A binder for this site on the N-terminal domain-containing gliding motility protein GldM had to cover aromatic and aliphatic side chains interspersed with charged ones. Burying the oily groups without stranding a charge was the chemical problem, and the starting point was a 70-residue, three-helix minibinder. All structures and binding effects here came from computation, not experiment.

Target sequence: MKKLFFLFAIIATLTSCQKTKDDLAVDFIKKSLRLMNNAGEEATIVSYGPLVPAQLKFEETEKGMQLKDEIDKINKEVSEDLKFLKQWAGIANIETDLDKVQSKIKLAHQLEDSLQAESLHFTYDTSMVMKPVVIKRNEGGIQITDTAYYFFDKTVTQLKGIKGKKNGTYQYFDFKTTYQRLTAPK

Starting binder, the first lead: MSSPQELAEMLKKAIKEHEEVIEEIESSGSASEELIEKAEDLLLKVRQLAYMLYRNLSNEEFEDFVENFN

Structure prediction before any mutation:
Amino acid sequence: MKKLFFLFAIIATLTSCQKTKDDLAVDFIKKSLRLMNNAGEEATIVSYGPLVPAQLKFEETEKGMQLKDEIDKINKEVSEDLKFLKQWAGIANIETDLDKVQSKIKLAHQLEDSLQAESLHFTYDTSMVMKPVVIKRNEGGIQITDTAYYFFDKTVTQLKGIKGKKNGTYQYFDFKTTYQRLTAPK
Amino acid sequence: MSSPQELAEMLKKAIKEHEEVIEEIESSGSASEELIEKAEDLLLKVRQLAYMLYRNLSNEEFEDFVENFN
């Protein structure tokens, strides 16, 4: 009885030495920061969030960001054009210039419809998990603290991508697609 | 901090090293645990260097870099 109980205790101890998914994610993130620091970036981990199911929006993807940026550019041009044309209304004939602005408005609506359609049909690997990490880093002599989201496969055996702030918005960097492009035959 | 040019050179070197390890695994028909771990570490290095370039370039500059990488 005592020997059998001792054997169960040894087996339980050996199995309890295995790393959790959270521990594996932390190991990946620490390795990633060491690689950044070795490449000359001054980055430190402030805190970790929990490992949770991955969440990704179409607007956070490269294609989604490109569409959104194009729509925002057109809307800004329309706003500026209309402001300018209001200043000249009643002084000059602005009919042709108004027709050009209307064409831009129509284009912006078409792109907005495309963005909505793409967002509705957007799919990603929902078996992925993500871990938020608050990182303090130096960017151009200014200390910046923001959250990066590290994306893993379900079993946390590979880092699939990183969602981080770039130009004030969150953007998802997909490692698989980028690696395929960098290593593709010419 | 390393420049985008320095990061690009580091990335090219890391990709070459990773390809060499993969070729060694394939040519031997089997892989030691040590070779597999080295391949995994190099892959993470490639991914991390690519991300650092992405963060430090405009989206247009990064697209140009990827298109002209090879």

Introducing L44F and Y51K, both in helix 2, was predicted to lower binding sharply. The binder's Leu44 had rested against target Lys31 and Leu35, and its Tyr51 against target Ile162 and Phe173. The variant could not be placed reliably. Trading a ring for a charge beside nonpolar residues was a plausible cause, though the bulkier Phe44 may also have contributed.

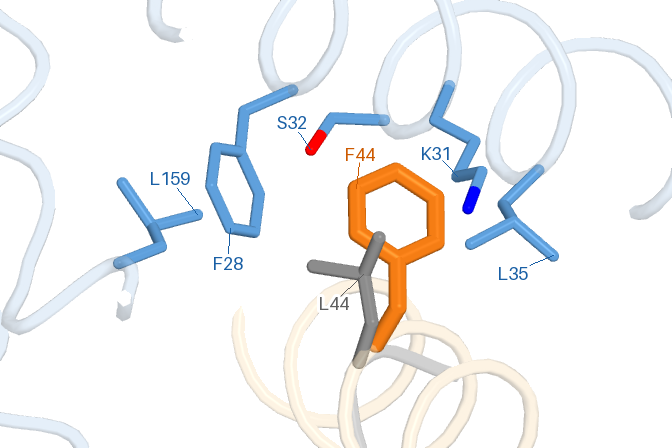
L44F, overlaid on the earlier pose near target Lys31 and Leu35, with the old side chain gray, the new one orange and target residues blue. Here and below, any dashes link polar atoms that lie close in one sampled model; the discussion ignores those that don't recur across predictions.

With S2A in the N-terminal loop and E63D in helix 3, modelled affinity was on par with the current lead. Ala2 lost serine's side-chain hydrogen bond to target Ala39 but kept the backbone one. Asp63, like the longer glutamate, formed a salt bridge with target Arg181 while lying near the like-charged target Glu62.

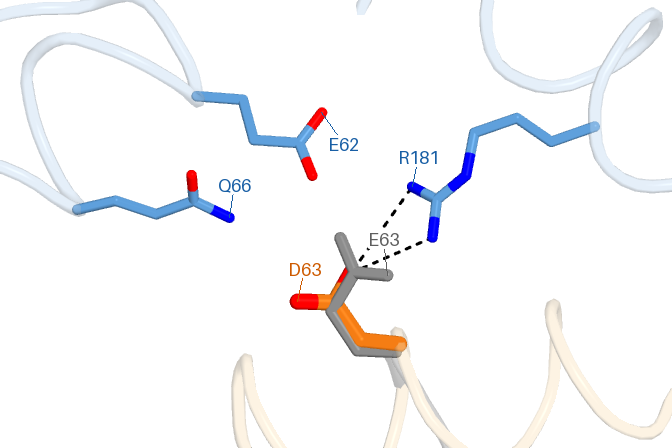
E63D with target Glu62, Gln66 and Arg181.

The next design combined L49Q in helix 2 with F65R in helix 3 and was expected to bind about as strongly as the current lead. The original side chains had only grazed target Ala39 and Leu182, respectively. Their polar replacements made no lasting contact, so little seemed to depend on either position.

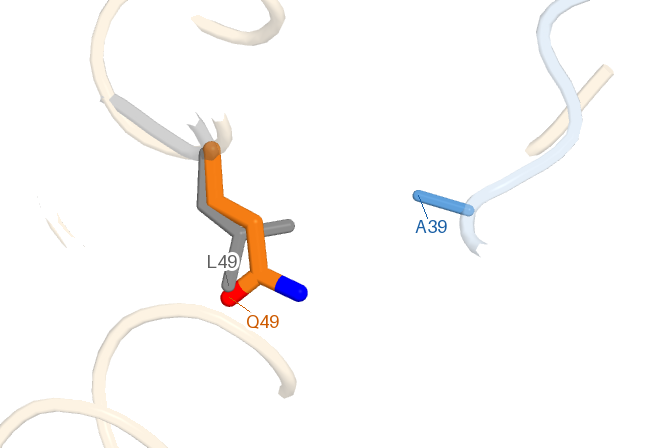
L49Q with target Ala39.

Carrying M1P at the N-terminus and R47W in helix 2, the binder was predicted to bind better, and it became the current lead. Arg47 had hydrogen-bonded to the backbone of target Leu159 and leaned on Phe175, whereas Trp47 lay against target Gln158, Leu159 and Phe175. Pro1 gave up methionine's backbone hydrogen bond to target Gly40 and its contact with Glu41. A broad indole on a largely nonpolar patch was the likelier source of the gain, although neither substitution was tested alone.

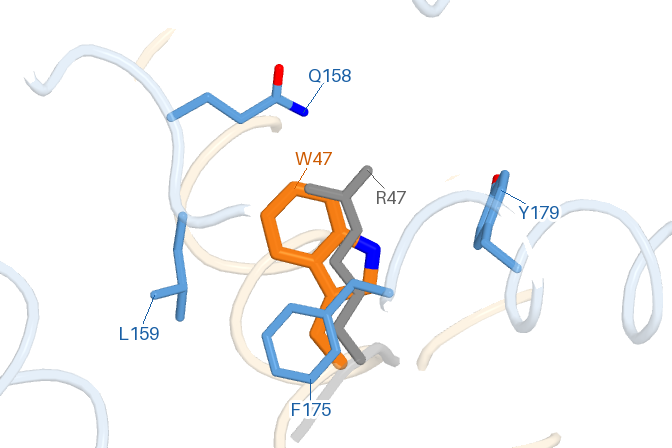
R47W with target Gln158, Leu159, Phe175 and Tyr179.

Introducing E26V in helix 1 and F69Y in the C-terminal loop left predicted binding intact. Val26 lost glutamate's faint contact with target Lys2 and Lys3. Tyr69 covered target Leu182 as phenylalanine had, with no evident benefit from its hydroxyl.

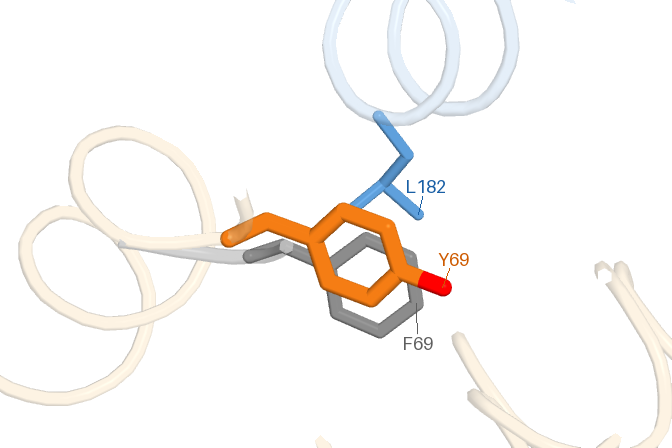
F69Y with target Leu182.

The computed affinity of the I36Y and Y54R variant, changed twice in helix 2, roughly matched the current lead. Tyr36 lost isoleucine's contact with target Ile10. Arg54 kept the backbone hydrogen bond to target Lys166 and the contact with Phe173, but lost tyrosine's hydrogen bond to Gln171. A new salt bridge to target Glu62 may have offset that loss and the repulsion from Lys166.

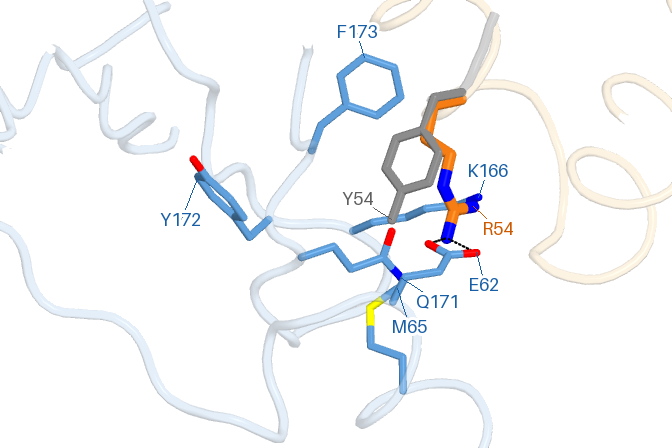
Y54R with target Glu62, Lys166, Gln171 and Phe173.

Another design paired M52F in helix 2 with N59R in helix 3 and was modelled as binding more weakly than the current lead. Phe52 kept methionine's contacts with target Met36, Ala39 and Glu41 and added Gly40. Arg59 exchanged a hydrogen bond to target Lys166 for contact with target Met65 and a salt bridge to target Asp69. Elsewhere, the binder's Tyr54 no longer rested on target Gln171, nor its Phe62 on target Thr178, so the larger side chains may have disturbed the surrounding fit.

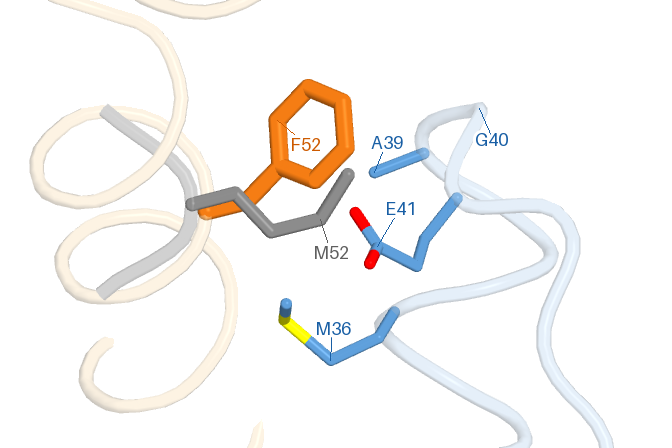
M52F with target Met36, Ala39, Gly40 and Glu41.

Carrying L49E in helix 2 and E67P in helix 3, the binder was expected to bind worse than the current lead. Glu49 skimmed target Ala39 as leucine had, and Pro67 brushed target Lys186 where glutamate had made no lasting contact. The binder shifted on the target, and its Ser2 lost a hydrogen bond to Ala39. Proline lacks the amide hydrogen that a helix uses, so distortion of helix 3 was a reasonable suspect.

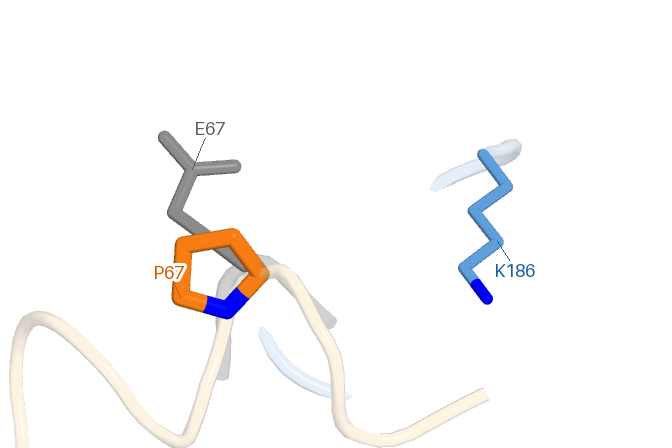
E67P with target Lys186.

Introducing A31L, in the loop after helix 1, and F62D, in helix 3, lowered predicted binding. Position 31 stayed clear of the target with either residue. The binder's Phe62 had nestled against target Phe173 and Thr178. Aspartate lost both contacts and sat near the target's own Glu62, and a new salt bridge to target Lys166 apparently did not compensate.

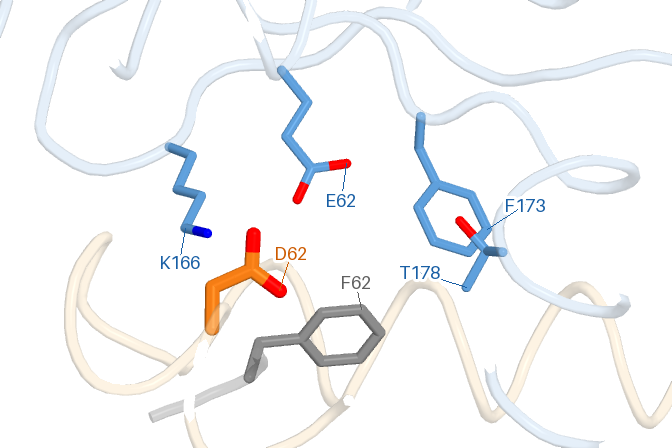
F62D with target Glu62, Lys166, Phe173 and Thr178.

With E26A and F69Y, computed affinity was level with the current lead. Ala26 made no lasting target contact, and Tyr69 again lay on target Leu182. This echoed the earlier valine design and suggested that the binder's Glu26 added little.

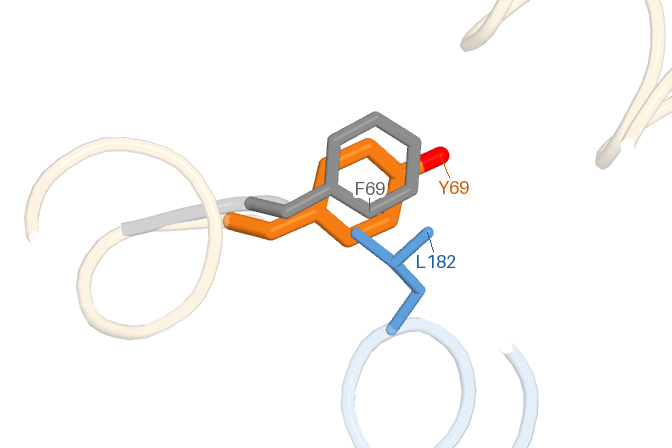
F69Y with target Leu182.

A design with A31N and N59L was predicted to bind about as strongly as the current lead. Asn31 remained away from the target. Leu59 could not make asparagine's hydrogen bond to target Lys166 and only brushed that residue, Gln66 and Asp69. The bond therefore looked dispensable, and its loss alone was unlikely to explain the earlier result with Arg59.

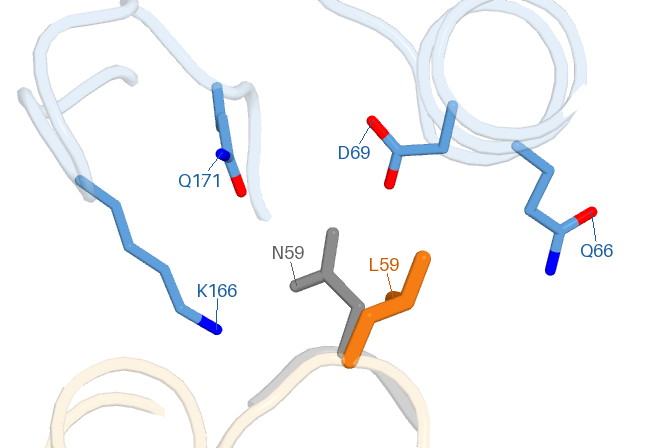
N59L with target Gln66, Asp69, Lys166 and Gln171.

Carrying R55N in helix 2 and E67K in helix 3, the binder was expected to bind like the current lead. Arg55 had formed a salt bridge with target Glu41 while sitting near target Arg137. Asn55 shed both the attraction and the repulsion, which may have cancelled, and just reached target Lys166. Lys67 made only glancing contact with target Arg181.

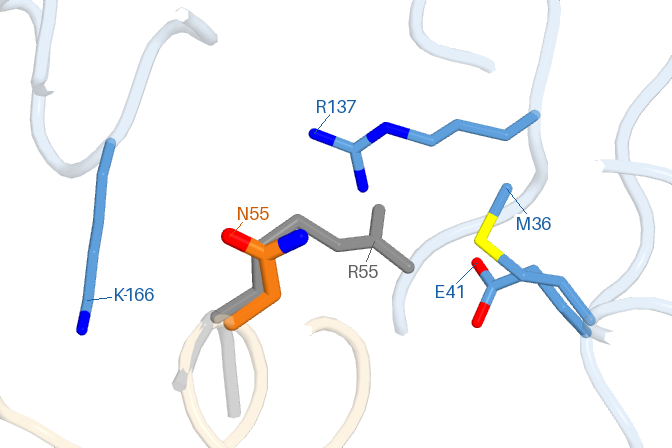
R55N with target Met36, Glu41, Arg137 and Lys166.

Introducing S2F near the N-terminus and H18Y in helix 1 left modelled binding essentially unchanged. Phe2 lay over target Ala39 and Gly40 in place of serine's hydrogen bond. Tyr18 rested against target Tyr179, to which histidine had hydrogen-bonded. Surface contact seemed to stand in for the polar bonds.

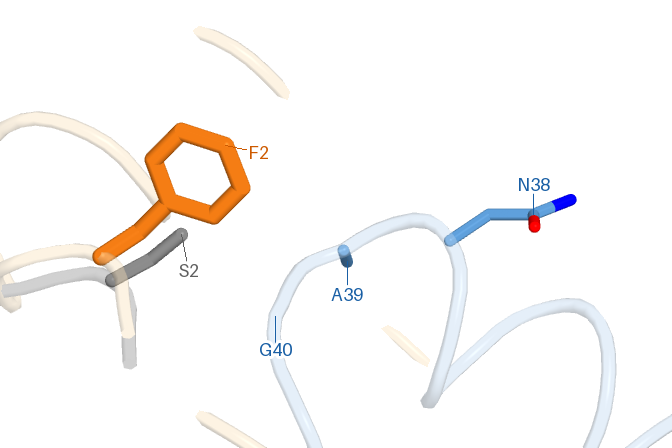
S2F with target Asn38, Ala39 and Gly40.

For the L43F and Y54T variant, both in helix 2, predicted affinity declined relative to the current lead. Leu43 had touched target Leu7 and Tyr179, while Phe43 met Phe175 instead. Thr54 kept the backbone bond to target Lys166 and the contact with Phe173. It lost Gln171 and, unlike arginine earlier, gained no salt bridge in return. Either change could have been responsible.

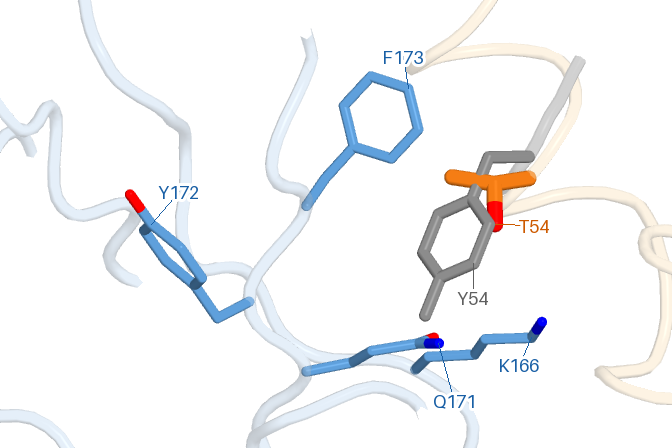
Y54T with target Lys166, Gln171, Tyr172 and Phe173.

A design combining L11K in helix 1 with R55G in helix 2 was computed to bind far more weakly than the current lead, and no dependable complex emerged. Leu11 had lightly touched target Leu182, and Arg55 had paired with target Glu41. Since asparagine had been tolerated at 55, the lost salt bridge was an unlikely cause on its own. Glycine may have loosened the helix, or lysine may have brought charge into a nonpolar spot.

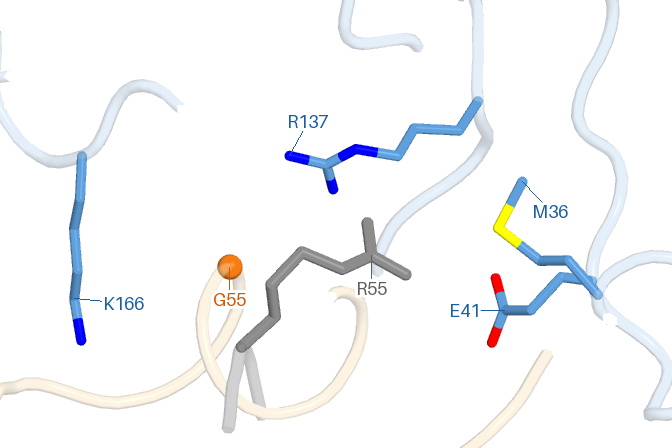
R55G with target Met36, Glu41, Arg137 and Lys166.

Carrying V46A in helix 2 and V66L in helix 3, the binder was predicted to bind better and became the current lead. The smaller Ala46 still touched target Tyr179, while the longer Leu66 reached target Leu182 as well as valine's partner Arg181. The binder's Ile15 and Trp47 now met Tyr179 and its Gln48 met Phe175, although its Leu44 lost target Leu35. The pair may have let the helices seat more snugly, and both new residues also favor helix more than valine does.

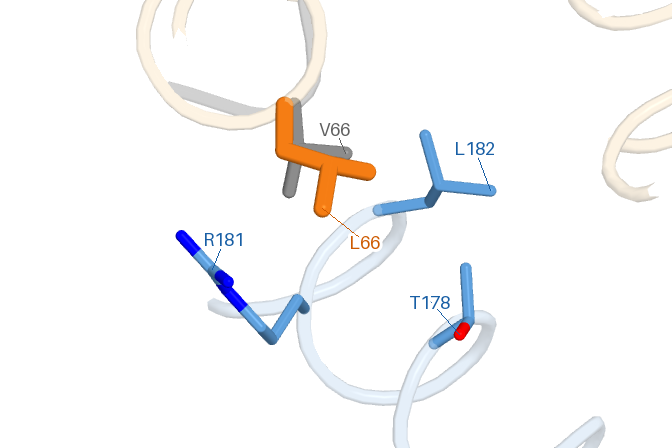
V66L with target Thr178, Arg181 and Leu182.

Introducing L11I in helix 1 and L43F in helix 2 lowered predicted binding greatly. Leu11 had by then settled against target Leu182, which Ile11 hardly reached. Phe43 added target Leu4, Leu7 and Phe175 to leucine's partners Phe8 and Tyr179. However, the binder's Ser2 and Met10 lost their hold on target Ala39, and its Lys45 left target Leu35. The ring may have wedged the partners apart, or the branched isoleucine may have fitted poorly.

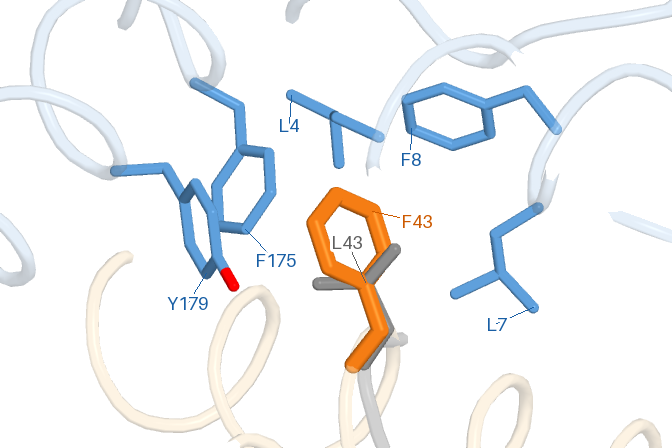
L43F with target Leu4, Leu7, Phe8, Phe175 and Tyr179.

The best design overall carried M1P, V46A, R47W and V66L. It was predicted to bind far better than the starting binder, with a confidently modelled interface.

Final binder: PSSPQELAEMLKKAIKEHEEVIEEIESSGSASEELIEKAEDLLLKAWQLAYMLYRNLSNEEFEDFLENFN

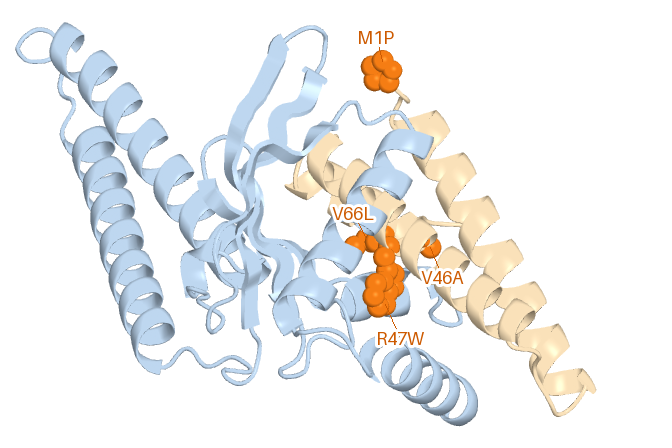
The final complex, with the target pale blue, the binder pale orange and side chains that differ from the start as orange spheres.

Overall, the predictions favored well-fitted nonpolar contact across target Phe173, Phe175, Tyr179 and Leu182. On the binder, that meant tryptophan at 47, aromatics at 51 and 62, a small residue at 46, and leucine at 11, 43 and 66, although substitutions always came in pairs and individual credit remained an inference. Position 54 suited a long side chain with a polar partner, either tyrosine or arginine. The binder's Gln48 and Met52 covered the target helix around Met36, and its Asp41 and Glu63 paired with target Lys31 and Arg181. Individual polar contacts at 2, 18, 55 and 59 appeared replaceable. The predictions argued against charge at 11, 51 or 62, phenylalanine at 43, 44 or 52, and glycine or proline within the helices.